Client: What is the target?

Consultant: It is a DUF1016 family protein from Prevotellaceae, possibly just one domain of it. The site is mostly helical, with a few loops, and mixes basic side chains with hydrophobic patches. The structures and outcomes here are all computational predictions, not experimental measurements.

Client: Here is the target sequence: MAFWLETFYSISHYAEILRHVVAVIEHARTEIAQHVNGYVSTAYWEIGQMLHERKIESGYGDSVVKRLSADLKERYPKMSVSSRQLWNMKKFYERYAGHDEKVLRSVALLPWSHNLLLLSKGQNDEATLYYAQETVTKGWNRDLLLNAIKLKMYETQALARVDNNLPCNKSACHHASG

And here is the starting design, a 70-residue minibinder: MSRRERIMALLARAFASPGGFAILSDEEQDELYDFYLEDDYDDEDDRILSSLIEYLIDYQNQYGFIFGAQ

How do they meet?

Consultant: In the predicted complex, the binder's second helix and the following loop run past the target's Arg84, Leu116 and Lys121, while its third helix stretches from the target's Arg142 to Val36 and Tyr44.

Client: The first trial is Tyr36→Phe. In the binder's second helix, this tyrosine rests against the target's Ser113, Leu117 and Arg142 and hydrogen-bonds to the Ser113 backbone. What happens?

Consultant: The ranking is essentially unchanged, so the starting design remains the current lead. Phe36 loses the bond to Ser113 but keeps the packing and a backbone hydrogen bond to Arg142. The hydroxyl appears dispensable.

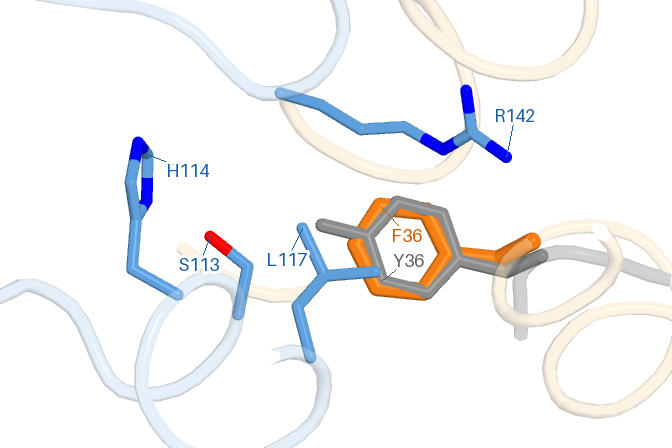
Tyr36→Phe beside the target's Ser113, Leu117 and Arg142, with the old side chain gray, the new one orange and target residues blue. These views use one predicted model apiece and draw its polar contacts as dashes; the text goes by what most predictions agree on, which may be fewer bonds.

Client: What about Asp39→Asn? This loop aspartate forms a salt bridge with the target's Lys121, lies against Leu146 and bonds to Lys150 through its backbone.

Consultant: Predicted affinity holds level, and the swap is not kept. Asn39 gives up those contacts for a backbone hydrogen bond to the target's Arg142, while the binder's Glu38 loses its own. The loop may be able to rearrange at little cost.

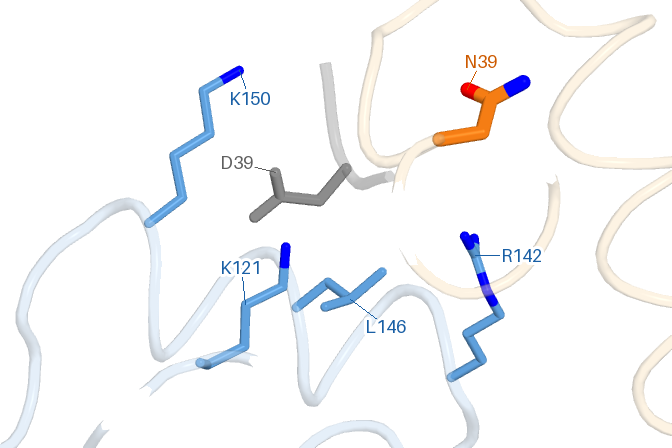
Asp39→Asn with the target's Lys121, Arg142, Leu146 and Lys150.

Client: And Asp30→Tyr, in the second helix, where the aspartate makes a salt bridge with the target's Arg84?

Consultant: That ranks far lower and is discarded. The variant has no reliable predicted placement on the target, so its contacts cannot be read. Plausibly, losing the negative charge beside Arg84 hurts, and the bulky ring may be hard to fit.

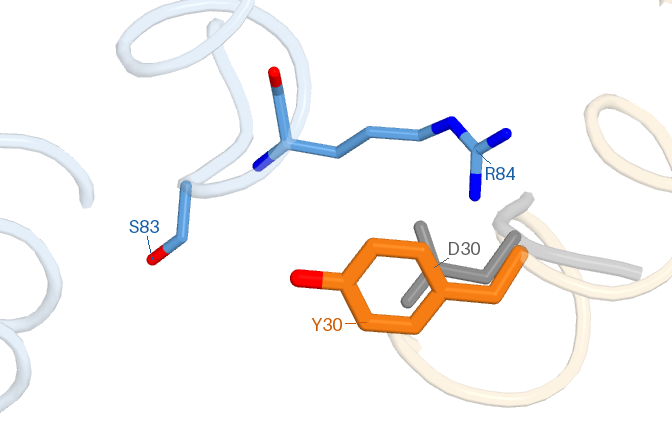
Asp30→Tyr near the target's Ser83 and Arg84, with the variant overlaid on the earlier design's pose.

Client: One turn along is Tyr33→Glu. The tyrosine contacts the target's Arg84, Gln85 and Leu116, with a hydrogen bond to Gln85.

Consultant: Predicted binding is stronger, and this becomes the current lead. Glu33 forms a salt bridge with Arg84 and hydrogen-bonds to the target's Gln85 and Asn88. The binder's Leu37 also gains contact with the target's Ser120. A carboxylate, with its negative charge and accepting oxygens, probably suits this cluster of arginine and amides better than a ring does.

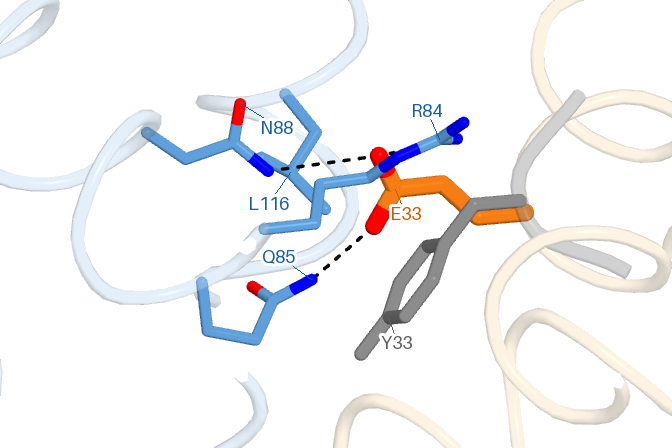
Tyr33→Glu among the target's Arg84, Gln85, Asn88 and Leu116.

Client: On that design, how does Tyr36→Phe/Ala69→Gly fare? Tyr36 still bonds to the target's Ser113, and Ala69, in the binder's tail, leans on the target's Tyr76.

Consultant: The calculation shows no real preference, so Glu33 remains the only swap carried forward. Phe36 stays against Ser113 and Arg142, without the hydroxyl bond or the Leu117 contact. Gly69 only grazes the target's Arg75, Tyr76 and Pro77, suggesting that the alanine's methyl adds little.

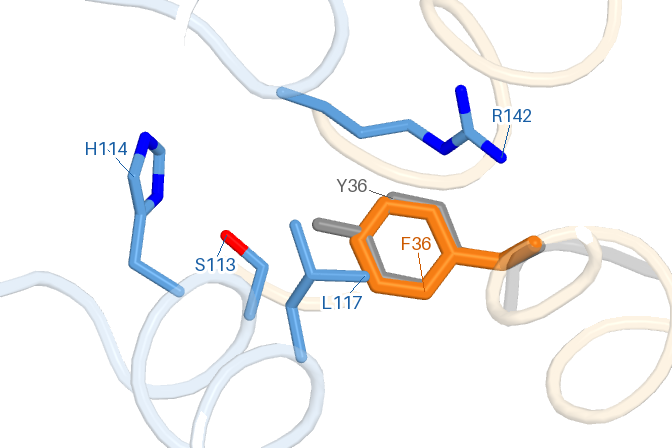
Tyr36→Phe with the target's Ser113, His114, Leu117 and Arg142.

Client: Then Pro18→Asp/Phe67→His. Pro18 is in a loop with no lasting target contact, and Phe67, in the third helix, just brushes the target's Lys78.

Consultant: It ranks alongside the current lead, which stays. Asp18 finds no regular partner, and His67 is as marginal as the phenylalanine. Both probably lie too far outside the interface to matter.

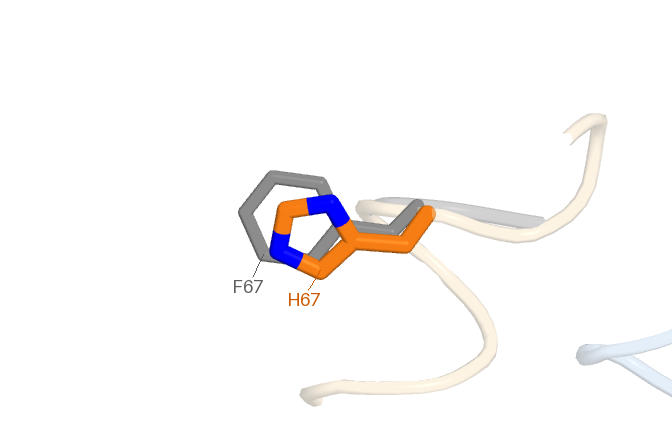
Phe67→His, with no target residue near enough to draw.

Client: What does Tyr36→Phe/Gln60→Asn do? Tyr36 has its bond to the target's Ser113. Gln60, in the third helix, lies against the target's Met79 and hydrogen-bonds to the backbone of Met79 and Ser80.

Consultant: Predicted binding is about the same, and neither swap is adopted. Phe36 keeps its packing without the hydroxyl bond. The shorter Asn60 bonds to the target's Lys78 backbone instead, so this stretch seems to offer an amide alternative partners.

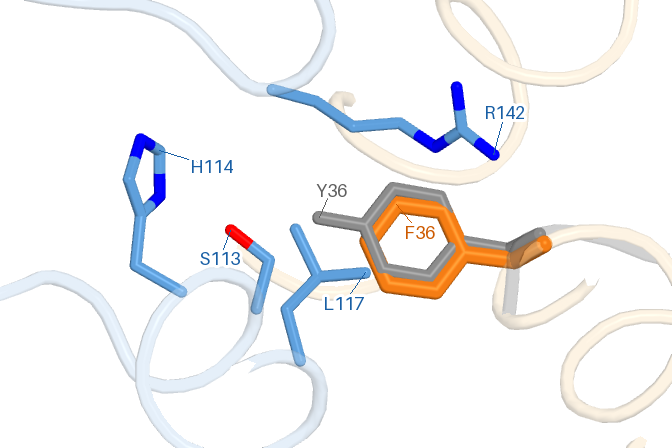
Tyr36→Phe near the target's Ser113, Leu117 and Arg142.

Client: And Tyr36→Phe/Arg47→Lys? That pairs the tyrosine by the target's Ser113 with a third-helix arginine resting on the target's Asp143.

Consultant: The ranking hardly moves, and the current lead stands. Phe36 again packs without bonding to Ser113, while Lys47 scarcely reaches Asp143. Close contact there appears optional, though this swap retains the positive charge.

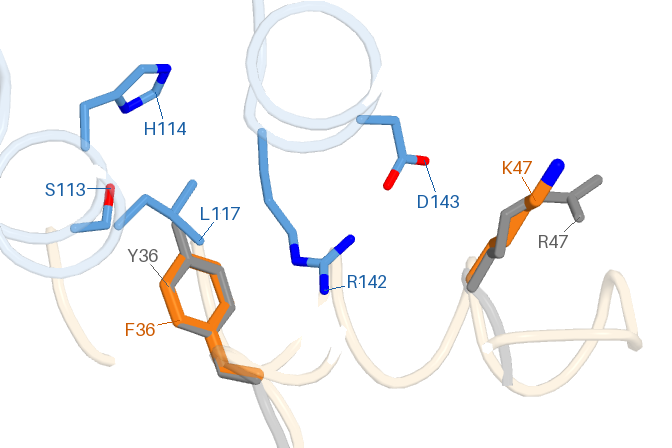
Tyr36→Phe/Arg47→Lys with the target's Ser113, Leu117, Arg142 and Asp143.

Client: Further along that helix is Asn61→Ser/Gln62→Glu. Asn61 sits against the target's Tyr44 and Trp112, hydrogen-bonding to Tyr44. Gln62 touches the target's Val36 and hydrogen-bonds to Asn37.

Consultant: The pair is neither favored nor disfavored by the calculation, and is left behind. Ser61 and Glu62 preserve the packing but lose the hydrogen bonds. Those bonds may be worth little, although opposing effects of the two swaps could also cancel.

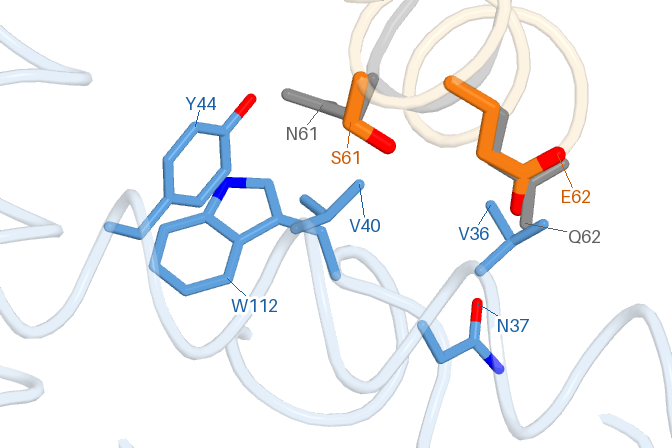
Asn61→Ser/Gln62→Glu beside the target's Val36, Asn37, Tyr44 and Trp112.

Client: What about Tyr36→Phe alone, removing the hydroxyl that bonds to the target's Ser113, now that Glu33 is present?

Consultant: Predicted affinity is steady, so the tyrosine stays. Phe36 contacts the target's Ser113 and Arg142 and keeps its backbone bond, though it no longer packs against Leu117. Either ring seems adequate.

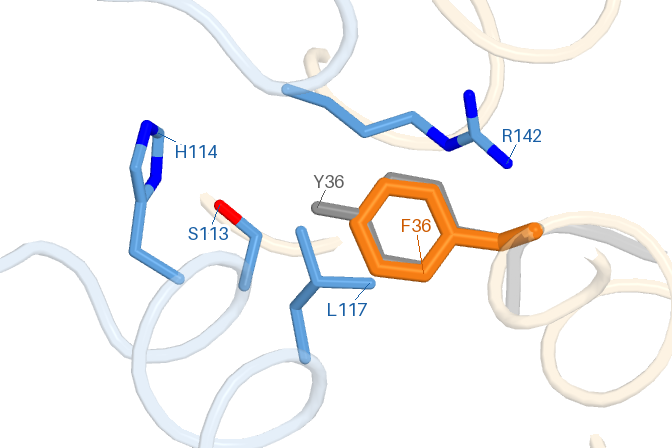
Tyr36→Phe shown with the target's Ser113, His114, Leu117 and Arg142.

Client: How about Tyr41→Leu/Asn61→Ser? Tyr41, in the loop between the second and third helices, only skims the target's Arg142. Asn61 bonds to the target's Tyr44 and touches Trp112.

Consultant: This ranks higher and becomes the current lead, with both swaps joining Glu33. Leu41 still only skims Arg142. Ser61 lies against Tyr44 and Trp112 without the hydrogen bond, and the binder's Ile57 now reaches Trp112 too. The smaller serine might let the helix settle closer. However, Ser61 brings no gain when paired with Glu62, and Leu41 is not tried alone, so neither can take the credit.

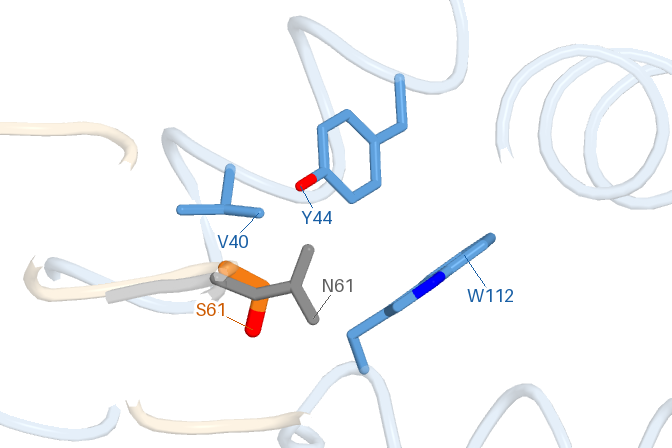
Asn61→Ser next to the target's Val40, Tyr44 and Trp112.

Client: What does Phe67→His do by itself, given the phenylalanine's faint contact with the target's Lys78?

Consultant: There is no appreciable change in rank, and Phe67 remains. The histidine also just brushes Lys78, which fits a position with little part in the interface.

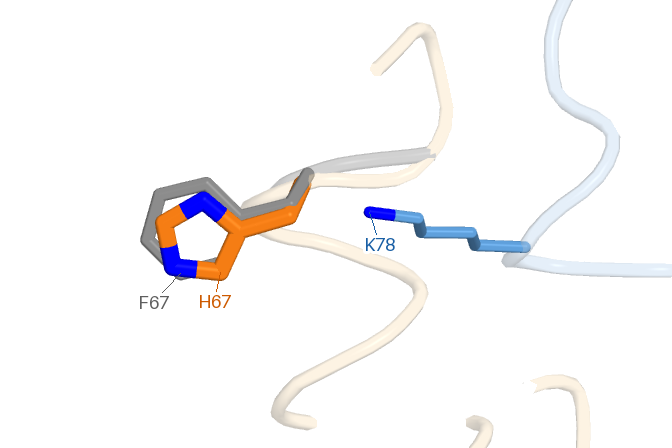
Phe67→His near the target's Lys78.

Client: Consider Asp39→Tyr/Gln70→Glu. Asp39 has its salt bridge with the target's Lys121 and its backbone bond to Lys150. Gln70, the binder's terminal residue, bonds through its backbone to the target's Lys78.

Consultant: Predicted binding is comparable, so the current lead holds. Tyr39 hydrogen-bonds to the target's Asp143 and lies on Leu146, while Glu70 hardly meets Lys78. The binder's Leu41 gains contact with the target's Asp143, Leu146 and Asn147, but its Tyr36, Glu38 and Ser50 lose interactions with Arg142. As with Asn39, the loop seems to trade one set of contacts for another.

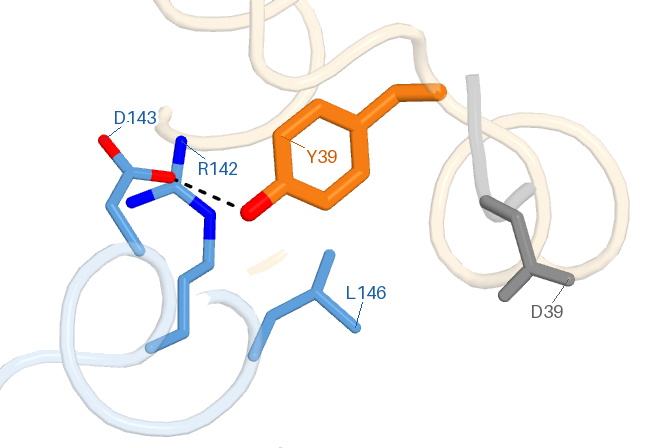
Asp39→Tyr with the target's Arg142, Asp143 and Leu146, the old binder overlaid on the new pose.

Client: And Phe21→Ile, at a loop position that grazes the target's Ser80?

Consultant: It ranks about equally and is not retained. Ile21 has no consistent target contact, so the ring's light touch probably contributes little.

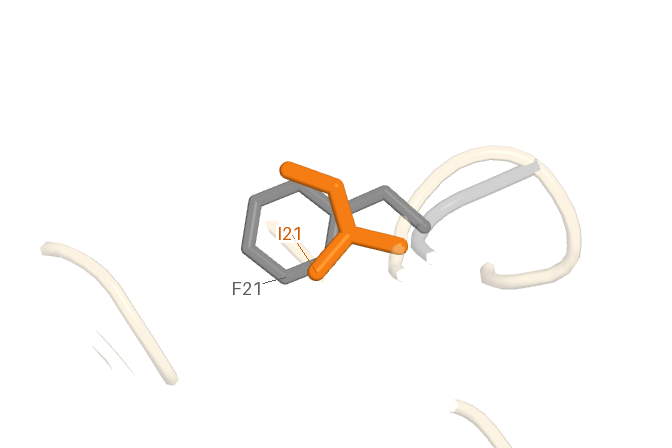
Phe21→Ile, with no target residue within drawing range.

Client: What follows from Asp30→Ala/Phe65→Ile? Asp30 makes a salt bridge and a backbone hydrogen bond with the target's Arg84. Phe65, in the third helix, nestles among the target's Val40, Ala43, Tyr44 and Met79.

Consultant: Predicted affinity falls, and the pair is dropped. Ala30 merely touches Arg84, and Ile65 reaches only Val40. A new hydrogen bond from the binder's Asp26 to the target's Ser83 does not make up for it. Losing the charge may hurt, as suspected with Tyr30, and isoleucine likely underfills the hydrophobic patch, but the two effects cannot be separated.

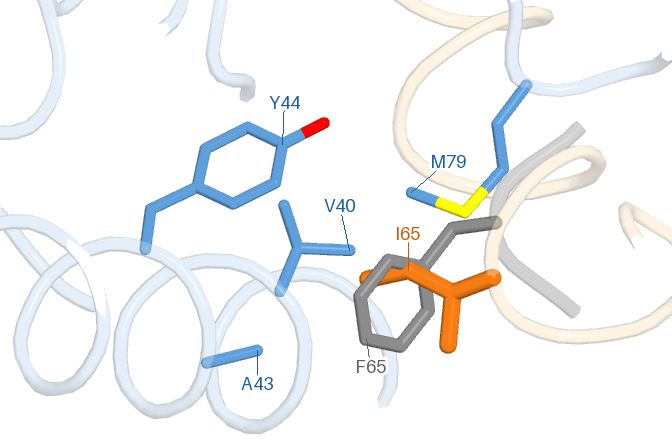
Phe65→Ile among the target's Val40, Ala43, Tyr44 and Met79.

Client: What about Asp43→Glu, a binder loop residue with no persistent target contact?

Consultant: The calculation is indifferent, and Asp43 stays. Glutamate carries the same charge, and its extra length finds no stable partner.

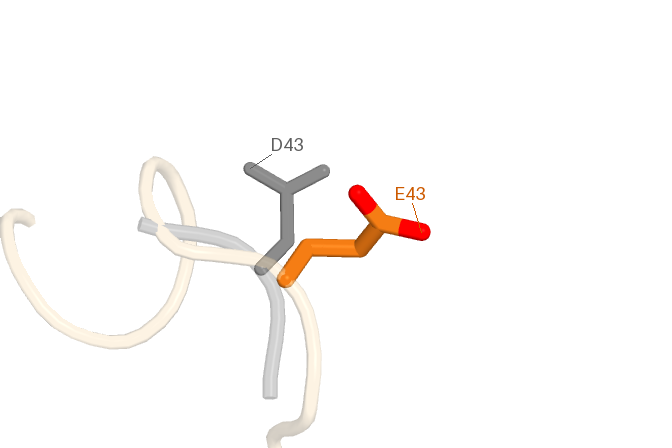
Asp43→Glu, with no target residue close enough to show.

Client: And Ser50→Gly/Ala69→Gln? Ser50, in the third helix, meets the target's Arg142, and Ala69 rests on the target's Tyr76.

Consultant: Predicted affinity stays much where it is, so neither is kept. Gly50 nearly loses touch with Arg142, while the binder's Leu41 now lies against it, perhaps compensating. Gln69 still contacts Tyr76, so that position appears tolerant of both larger and smaller residues.

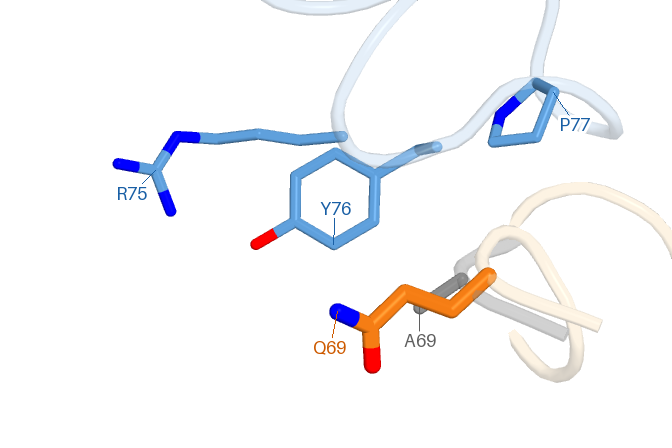
Ala69→Gln beside the target's Arg75, Tyr76 and Pro77.

Client: How does Phe21→Met fare, replacing the ring that skims the target's Ser80?

Consultant: It ranks level with the current lead and is set aside. Met21 makes no sustained target contact, and the binder's Gln60 stops packing against the target's Met79. Neither contact seems to count for much.

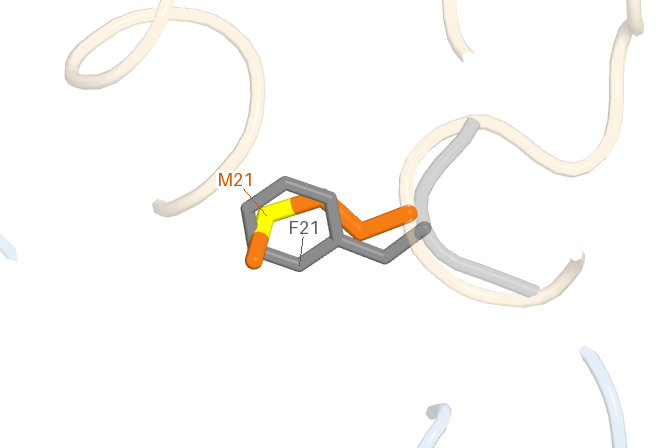
Phe21→Met, with no target residue near enough to include.

Client: Which design comes out best overall?

Consultant: The one carrying Tyr33→Glu/Tyr41→Leu/Asn61→Ser. It ranks higher than the start, and its interface is predicted with confidence. Its sequence is: MSRRERIMALLARAFASPGGFAILSDEEQDELEDFYLEDDLDDEDDRILSSLIEYLIDYQSQYGFIFGAQ

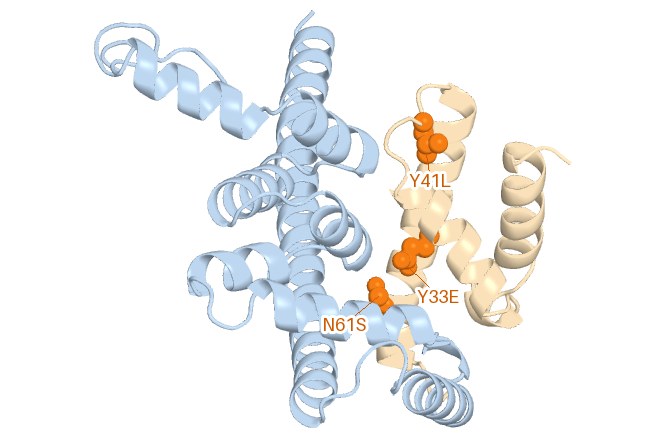
The whole final complex, with the target pale blue, the binder pale orange and side chains that differ from the start as orange spheres.

Client: So what does this target want from a binder?

Consultant: Most clearly, the predictions favor acidic side chains around the target's Arg84. The binder's Asp30, Glu33 and Asp34 all form salt bridges with it, and Glu33 also reaches Gln85 and Asn88.

The modelled packing comes from the binder's Leu37 on the target's Leu116 and Leu117, Ile57 on Trp112, and Phe65 on the patch around Val40 and Tyr44. Leu37 and Ile57 are never varied, and the case for a large ring at 65 rests on a paired swap. At binder position 36, tyrosine and phenylalanine do equally well, while Leu41 and Ser61 are favored as a pair.

Binder positions 21, 39, 43, 67 and 69 tolerate the swaps tried, with no predicted gain. What the predictions argue against is replacing Asp30 with an uncharged residue, whether a bulky tyrosine or an alanine combined with a smaller side chain at 65.